Target, a toxin from Novosphingobium: MRVLEFSRAAVADLARIWRYSSANWGAQQADCYARELRYACRQLADGRKIGRMTIAQDGMFKLRSGAHMIYYRMTTKQVTVIRVLHAKQDVDRHL

Starting nanobody binder, numbered sequentially along the chain: EVQLLESGGGLVQAGDSLRLSCAASGRTSSILAMGWFRQAPGKEREFVAAITRFFEITYYADSVKGRFTISRDNAKNTVYLQMNSLKPEDTAIYYCAAARDVGDSGFQSEKDYDYWGQGTQVTVSS

Computed backbone of the complex, before any changes:
């Protein structure tokens, strides 16, 4: 339904998550976790899930997936993933 | 250490299709993205396409969008470049490349890539 896009910062976040997961649990488990995150992003683009608006109030939404929080912006045509941060970091209002 | 082996090049006619393969071997767990570059005679090597390991995010040069498709087989550590509607301007040596880190140019510059294959010739006759 909507086009799914990733900011350069989000791509870097995903790479860091994959490397951390691979180092701790192996490449196969890291790939599995990445697929779960991708599925969550797809659900946002398809309109099957809607995140909560962030306290930052600059049109940013967030959705939890696993141990991470997906921060994104949304228009009628597109979902742009801005950051993917560890969920404990969200408690500290990182954006 | 990562080794990249391209295959699938050849001589074809304009309008034909061709599929290139690039198999990665060695310490492939460090690879975050793979891509294709090409160099025509007398020209600088240029970006063609790239795909990330995580999320399979794809990038294409404007000159190939809609005609070329990059894909990845994670089980085989192999990327493919499906080239449709080939033009004489696509004649080049095609190089496979692999990146260990997210590059400054989003995988679209030679500087983003750490490992390179030997190249495979694609020739498109008119």
């Amino acid at each position: 339904m909507r086009v799914l896009e990733f900011s350069r910062a989000a791509v870097a976040d995903l790479a860091r998550i994959w490397r951390y997961s691979s180092a701790n649990w192996g490449a196969q488990q890291a790939d599995c976790y990445a697929r779960e995150l991708r599925y969550a992003c797809r659900q946002l683009a398809d309109g099957r899930k809607i995140g909560r608006m962030t306290i930052a109030q600059d049109g940013m939404f967030k959705l939890r997936s696993g141990a991470h929080m997906i921060y994104y912006r949304m228009t009628t045509k597109q979902v742009t993933v801005i950051r993917v941060l560890h969920a404990k970091q969200d408690v500290d209002r990182h954006l | 250490e990562v080794q990249l082996l391209e295959s699938g090049g050849g001589l074809v006619q304009a309008g034909d299709s061709l599929r290139l393969s690039c198999a990665a071997s060695g310490r492939t767990s460090s690879i975050l993205a793979m891509g294709w570059f090409r160099q025509a005679p007398g020209k600088e090597r240029e970006f063609v396409a790239a795909i990330t390991r995580f999320f399979e995010i794809t990038y294409y040069a404007d000159s190939v969008k809609g005609r070329f498709t990059i894909s990845r087989d994670n089980a085989k550590n192999t990327v493919y470049l499906q080239m449709n509607s080939l033009k004489p301007e696509d004649t080049a040596i095609y190089y496979c490349a692999a990146a260990r880190d997210v590059g400054d140019s989003g995988f679209q510059s030679e500087k983003d890539y750490d490992y390179w294959g030997q190249g495979t010739q694609v020739t498109v006759s008119s």

All structures were predicted, and every binding outcome was computed from them rather than measured.

## Mutant 1

The mutant carrying L32→Y in CDR1 and D104→R in CDR3 was predicted to perform far worse than the baseline, initially the starting design. Binder L32 had rested against target W18, and D104 had made a backbone hydrogen bond with target R8. The mutant could not be placed reliably on the target. A positive charge beside R8 or a bulky ring beside W18 could have been responsible, but the edits were not separated.

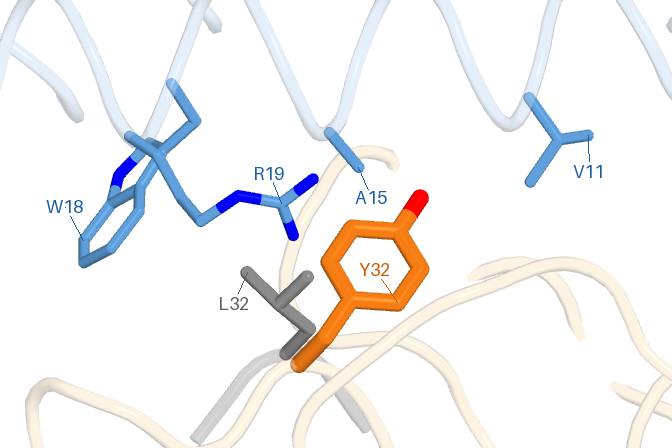
L32→Y is shown near target V11, A15, W18 and R19, with the old side chain gray, the new one orange and target residues blue. The close-ups each come from a single predicted structure, whose polar contacts are dashed; the text counts only contacts that most of the models share.

## Mutant 2

With R53→F in CDR2, predicted binding was on par with the baseline. Binder R53 had lain against target W18 and formed a salt bridge with target D31, whereas phenylalanine only grazed them. Binder F55 also lost target C41, and binder E56 its salt bridge with target R38. The contacts did not explain why these losses were tolerated, and R53 was retained.

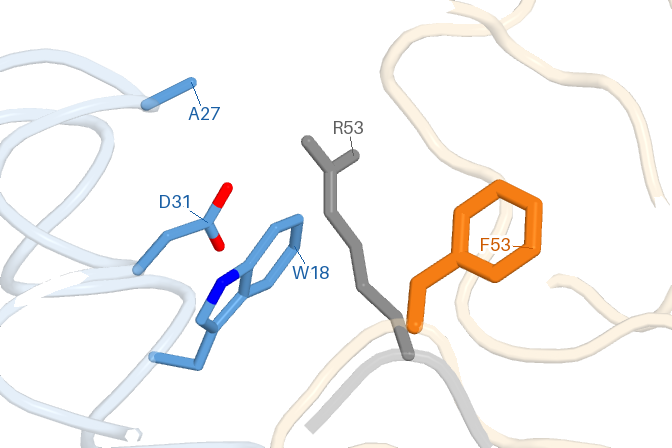
R53→F is shown with target W18, A27 and D31.

## Mutant 3

S30→R in CDR1 was expected to leave binding about as it was. Binder S30 had no persistent contact with the target, and arginine merely brushed target R19. The like charges probably met too loosely to matter, and the edit was not kept.

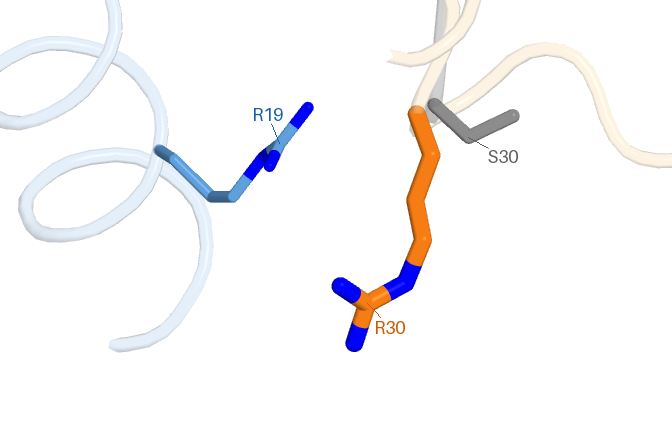
S30→R is shown beside target R19.

## Mutant 4

Under F55→H in CDR2 and G103→S in CDR3, modelled binding was roughly preserved. Binder F55 had contacted target F6, L14, A34, L37, R38 and C41. The smaller, more polar histidine kept only A34 and R38, including the backbone hydrogen bond to R38.

In CDR3, the backbone hydrogen bonds from binder positions 103 and 104 to target R8 disappeared, as did the salt bridge from binder D101 to target R19. S103 just reached target A12, while binder V102 settled against target A12, A15 and R16, perhaps offsetting the losses. Neither edit was kept.

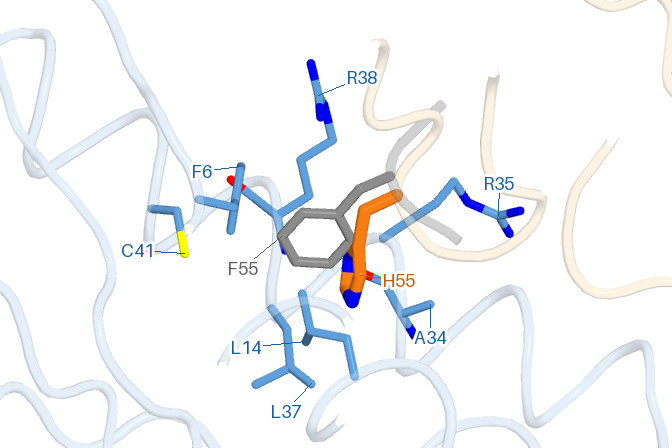
F55→H is shown among target F6, L14, A34, L37, R38 and C41.

## Mutant 5

The S29→T mutant, edited in CDR1, was predicted to bind about as strongly as the baseline. Binder S29 had skimmed target W18, while threonine, with its extra methyl group, leaned on target A27. This small contact brought no evident gain, and serine stayed.

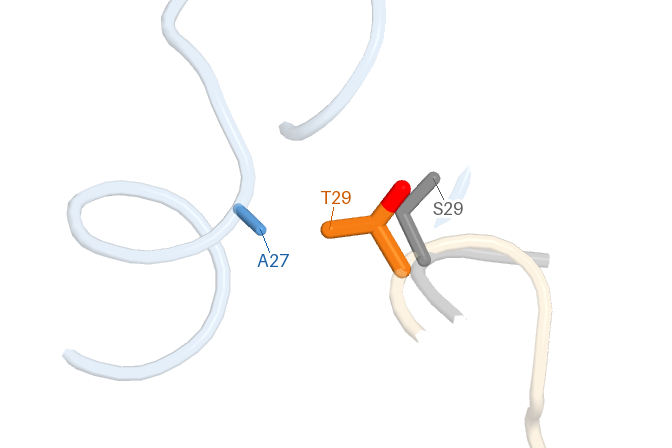
S29→T is shown beside target A27.

## Mutant 6

The S30→E mutant performed on par with the baseline in the predictions. Like serine, glutamate made no lasting target contact, despite a charge complementary to nearby target R19. With either charge tolerated, binder position 30 appeared to contribute little, and it was left unchanged.

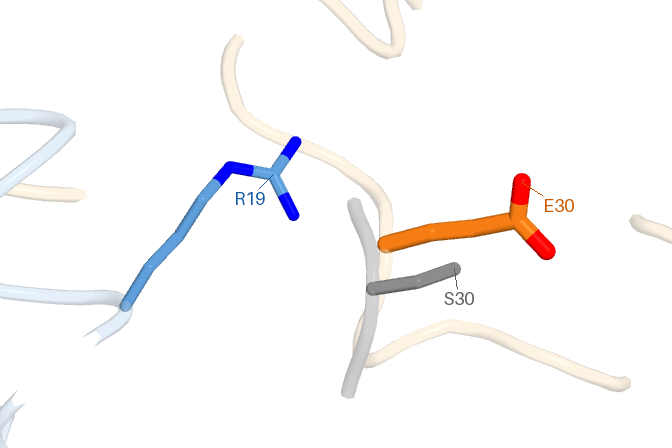
S30→E is shown near target R19.

## Mutant 7

For L32→M in CDR1 with F54→L in CDR2, computed binding was comparable to the baseline. Binder position 32 moved its contact from target W18 to R19. Position 54 kept target L14 and A15 and exchanged V11 for W18, while binder F55 lost target C41 and its backbone hydrogen bond to R38. Both replacements were hydrophobic and seemed to redistribute the packing without improving it. Neither was adopted.

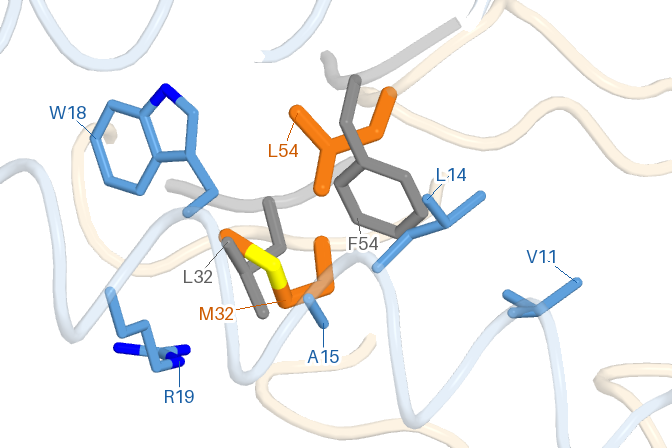
F54→L and L32→M are shown with target V11, L14, A15, W18 and R19.

## Mutant 8

L32→P was expected to weaken binding. Binder L32 had contacted target W18, but the proline mutant had no dependable binding arrangement. Proline shortens the side chain, removes the backbone NH and restricts the backbone, so it may have distorted CDR1. Leucine was retained.

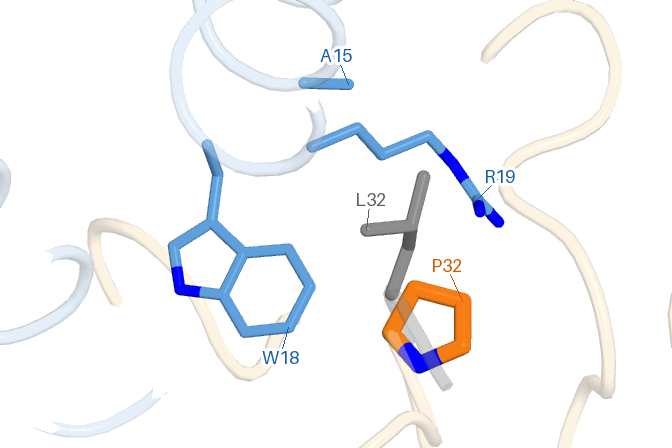
L32→P is shown near target A15, W18 and R19.

## Mutant 9

Predicted binding was improved under G106→L in CDR3. Binder G106, lacking a side chain, had made only glancing contact with target R8, whereas leucine nestled against both R8 and V11. It probably added hydrophobic contact with the valine and the aliphatic stem of the arginine. This mutant became the baseline.

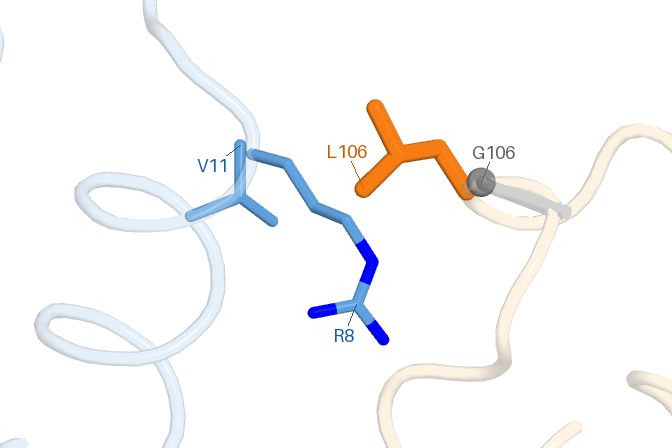
G106→L is shown with target R8 and V11.

## Mutant 10

The F54→P mutant was modelled to bind about as strongly as the new baseline. Binder F54 had covered target V11, L14, A15 and W18, of which proline retained only W18. Binder L32 shifted from target W18 to A15, binder S30 gained a backbone hydrogen bond to target R19, and binder E56 lost its salt bridge with target R38. Gains and losses apparently balanced, and the edit was not carried forward.

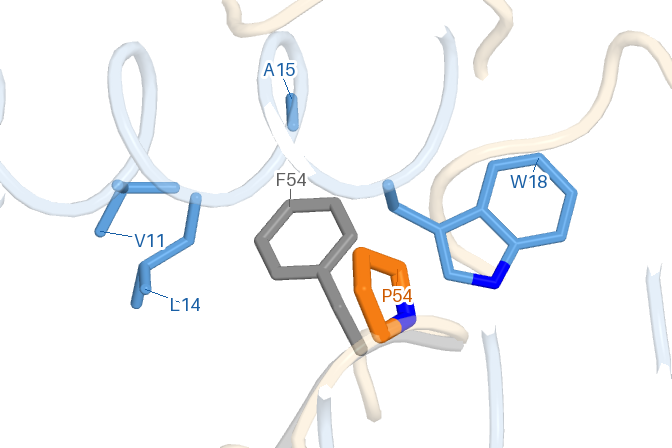
F54→P is shown with target V11, L14, A15 and W18.

## Mutant 11

The mutant combining I31→N in CDR1 with Y59→F in CDR2 was predicted to perform far worse than the baseline. Binder I31 and Y59 had only brushed target W18 and V11, respectively, yet no reliable complex emerged. Such light contacts did not account for the result. The isoleucine side chain or the tyrosine hydroxyl may have supported the binder's own loops, and both residues were retained.

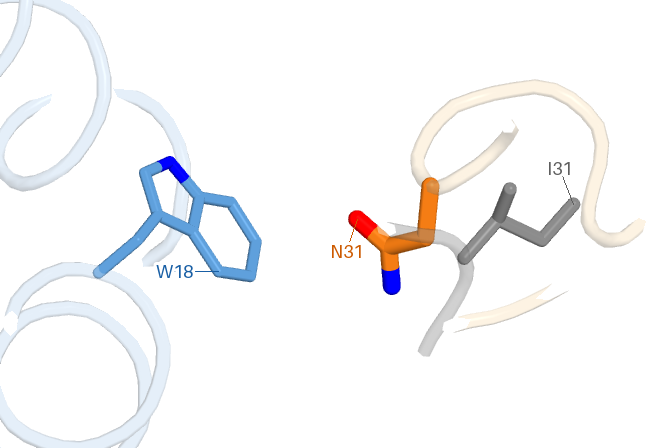
I31→N is shown near target W18.

## Mutant 12

With R100→T and V102→T in CDR3, predicted binding was far weaker than that of the baseline. Binder R100 had formed a backbone hydrogen bond with target R19, and V102 had lightly touched target V11 and A15. The mutant's position on the target was unresolved. A shorter, branched residue at 100 might have reshaped the loop, or a hydroxyl at 102 might have suited its nonpolar surroundings poorly. Both edits were dropped.

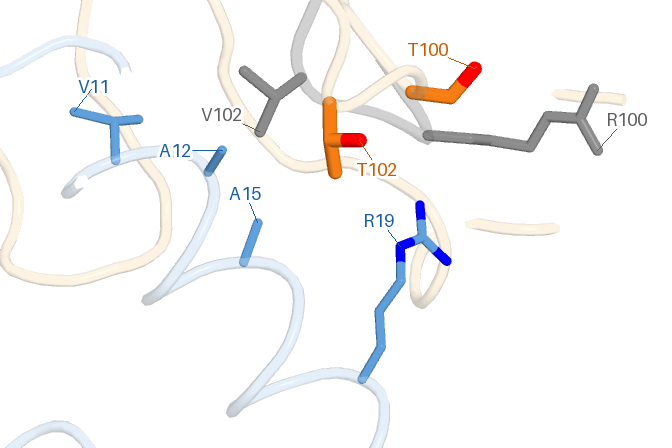
V102→T and R100→T are shown near target V11, A12, A15 and R19.

## Mutant 13

Together, F55→A and I57→L in CDR2 were expected to improve binding greatly. Alanine gave up binder F55's contacts with target F6, L14, L37 and C41, remaining against A34 and R38. Binder I57 had reached only target F6, while leucine also engaged V11 and R38. The salt bridge from binder E56 to target R38 was lost.

Removing the ring may have let the differently branched leucine sit closer, although neither edit could be credited alone. Both joined G106→L in the baseline.

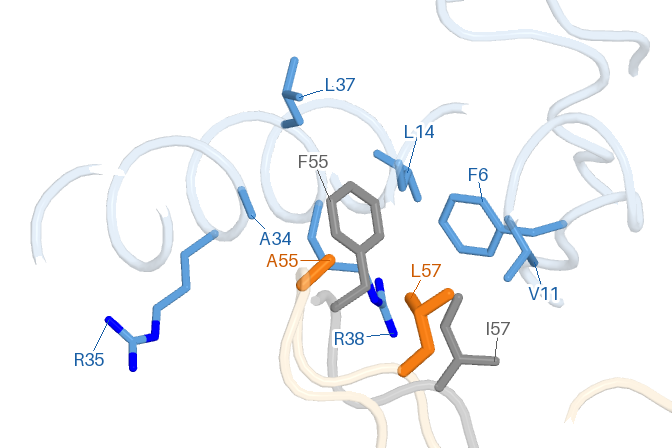
F55→A and I57→L are shown with target F6, V11, L14, A34, L37 and R38.

## Mutant 14

Under D101→Y and F107→L in CDR3, computed binding was severely impaired. Tyrosine lay against target R19 but could not replace binder D101's salt bridge with it, and L107 lost F107's faint contact with target V11. Binder V102 also left target V11, and both the backbone hydrogen bond of G103 and the salt bridge of D104 with target R8 vanished. Weakened anchoring of CDR3 to these arginines was a plausible cause, though either edit could have contributed. Neither was kept.

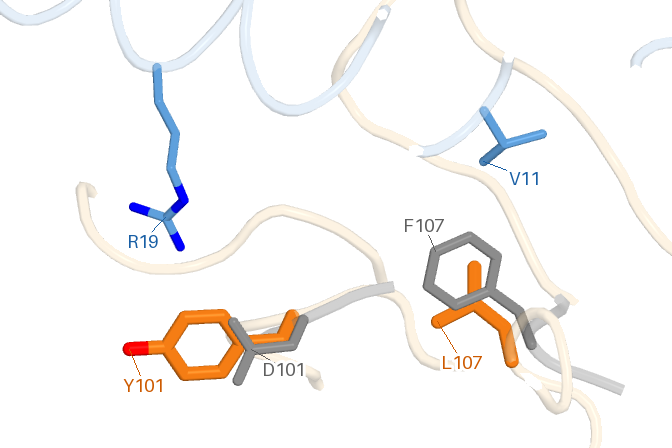
D101→Y and F107→L are shown with target V11 and R19.

## Mutant 15

The F54→V mutant was predicted to bind less strongly than the baseline. Valine kept target L14 and W18 but lost V11 and A15. Binder L32 moved from target W18 to A15, and binder V102 gained contact with target A12 and a backbone hydrogen bond to R8. Size alone seemed an unlikely cause, since proline had been tolerated here; valine's branching next to the backbone may have suited the loop poorly. The baseline stood.

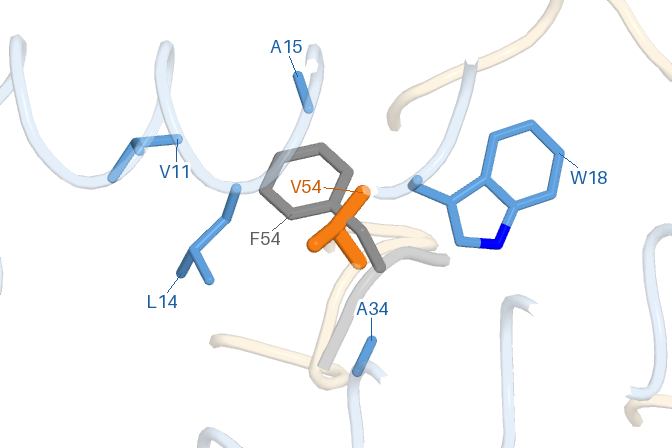
F54→V is shown with target V11, L14, A15, W18 and A34.

## Mutant 16

The L57→F mutant performed worse than the baseline in the predictions. Phenylalanine preserved binder L57's contacts with target F6, V11 and R38 and added L14. However, binder V102 lost target V11, and binder G103 lost its backbone hydrogen bond to target R8. The larger ring may have gained local contact at the expense of how CDR3 sat, and leucine stayed.

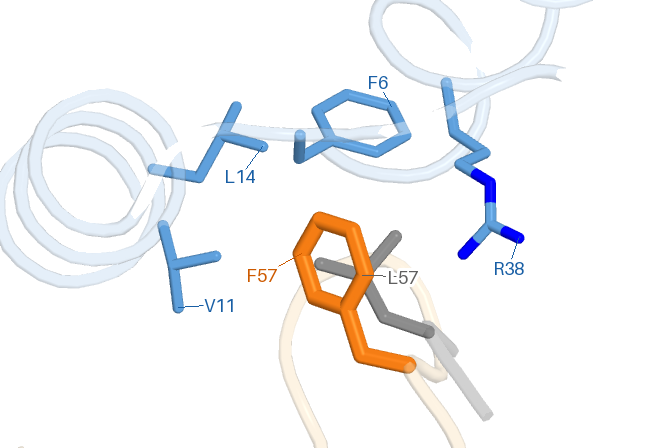
L57→F is shown with target F6, V11, L14 and R38.

## Mutant 17

For F54→V with R100→K, modelled binding was weaker than that of the baseline. Binder V54 again touched only target L14 and W18, and binder L32 again traded target W18 for A15. K100 conserved the positive charge and the backbone hydrogen bond to target R19, while binder V102 gained packing and a backbone hydrogen bond with target R8. The result resembled F54→V alone, suggesting that lysine made little difference. Neither edit was adopted.

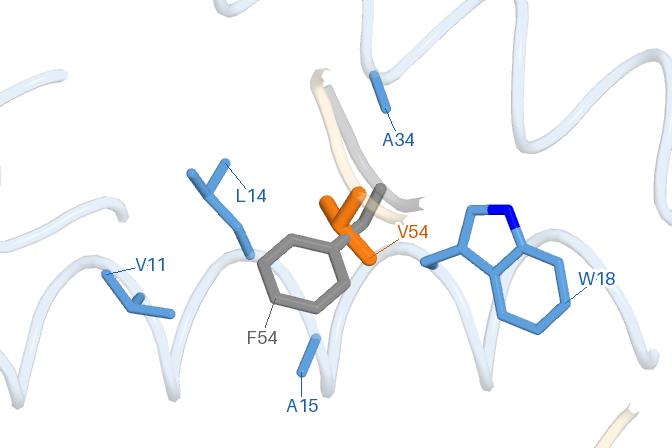
F54→V is shown with target V11, L14, A15, W18 and A34.

## Mutant 18

F54→P, now on the baseline containing A55 and L57, was expected to improve binding greatly. Proline gave up target V11 but held L14, A15 and W18. Binder framework residue N74 gained a hydrogen bond to target D31, and binder V102 a backbone hydrogen bond to target R8. Binder L32 exchanged target W18 and R19 for A15, and binder A55 no longer packed against target R38.

In mutant 10, beside F55 and I57, the same edit had been neutral and proline had reached only W18. The edited neighbors probably allowed its compact, rigid ring to sit more fully against the target helix. This mutant became the baseline.

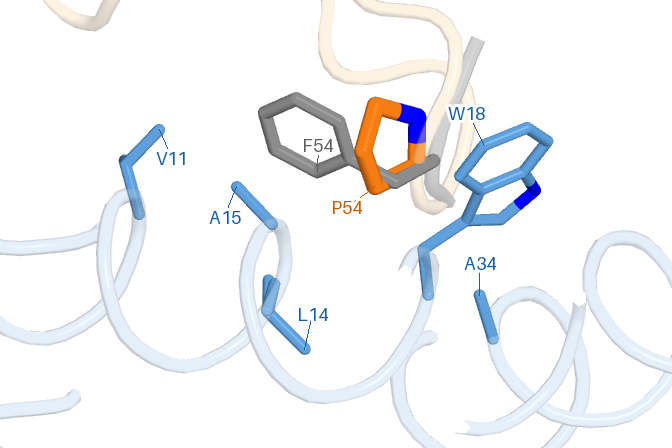
F54→P is shown with target V11, L14, A15, W18 and A34.

## Mutant 19

Predicted binding was severely impaired under A55→V. Binder A55 had contacted target A34 and made a backbone hydrogen bond with R38. Valine pressed against target L14, A34 and R38 but lacked that bond. Binder P54 lost target W18, E56 its salt bridge with target R35, and L57 its contact with target R38. Since larger residues had been accommodated here in earlier designs, valine's branching probably disturbed this particular proline-containing loop. Alanine was retained.

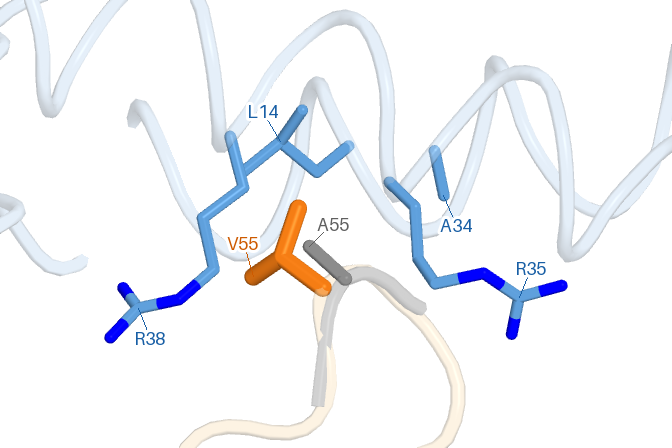
A55→V is shown with target L14, A34, R35 and R38.

## Final design and target preferences

The best design was mutant 18, which carried F54→P, F55→A, I57→L and G106→L. It had a confidently modelled interface and was predicted to bind far better than the starting design.

Final sequence: EVQLLESGGGLVQAGDSLRLSCAASGRTSSILAMGWFRQAPGKEREFVAAITRPAELTYYADSVKGRFTISRDNAKNTVYLQMNSLKPEDTAIYYCAAARDVGDSLFQSEKDYDYWGQGTQVTVSS

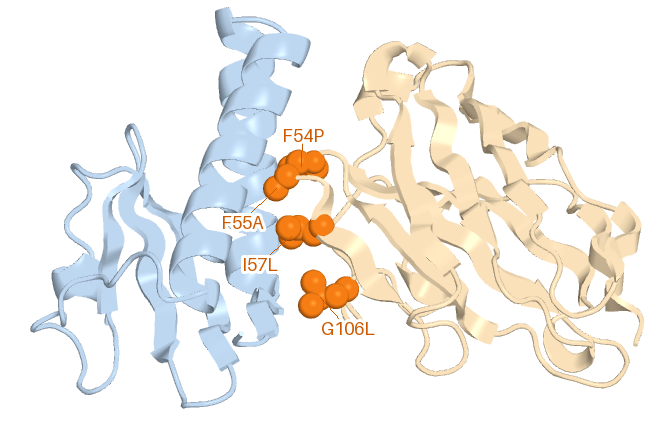
The final complex is shown with the target pale blue, the binder pale orange and side chains that differ from the start as orange spheres.

The predictions favored compact nonpolar side chains in CDR2, chosen in combination: binder P54 against target L14, A15 and W18, A55 against A34, and L57 against F6 and R38. Elsewhere, leucine was favored over glycine at binder position 106, beside target R8 and V11. Binder V102 covered target R8, V11 and A12, and L32 lay against target A15.

Around this packing, the favored design complemented the target's charges. Acidic binder residues met target arginines: E56 with R35 and R38, D101 with R19, and D104 with R8. Backbone hydrogen bonds linked binder R100 to target R19, and V102 and G103 to target R8. Binder R53 and N74 engaged target D31, although the arginine had been replaceable in the starting design.

The predictions disfavored proline at binder position 32, valine at 54 or 55, and phenylalanine at 57, and showed no benefit from the edits at 29 or 30. They also argued against the pairs L32→Y/D104→R, I31→N/Y59→F, R100→T/V102→T and D101→Y/F107→L, without identifying the responsible edit in each. Overall, they favored side chains that let CDR2 and CDR3 sit on the target together over those that merely enlarged one residue's contact.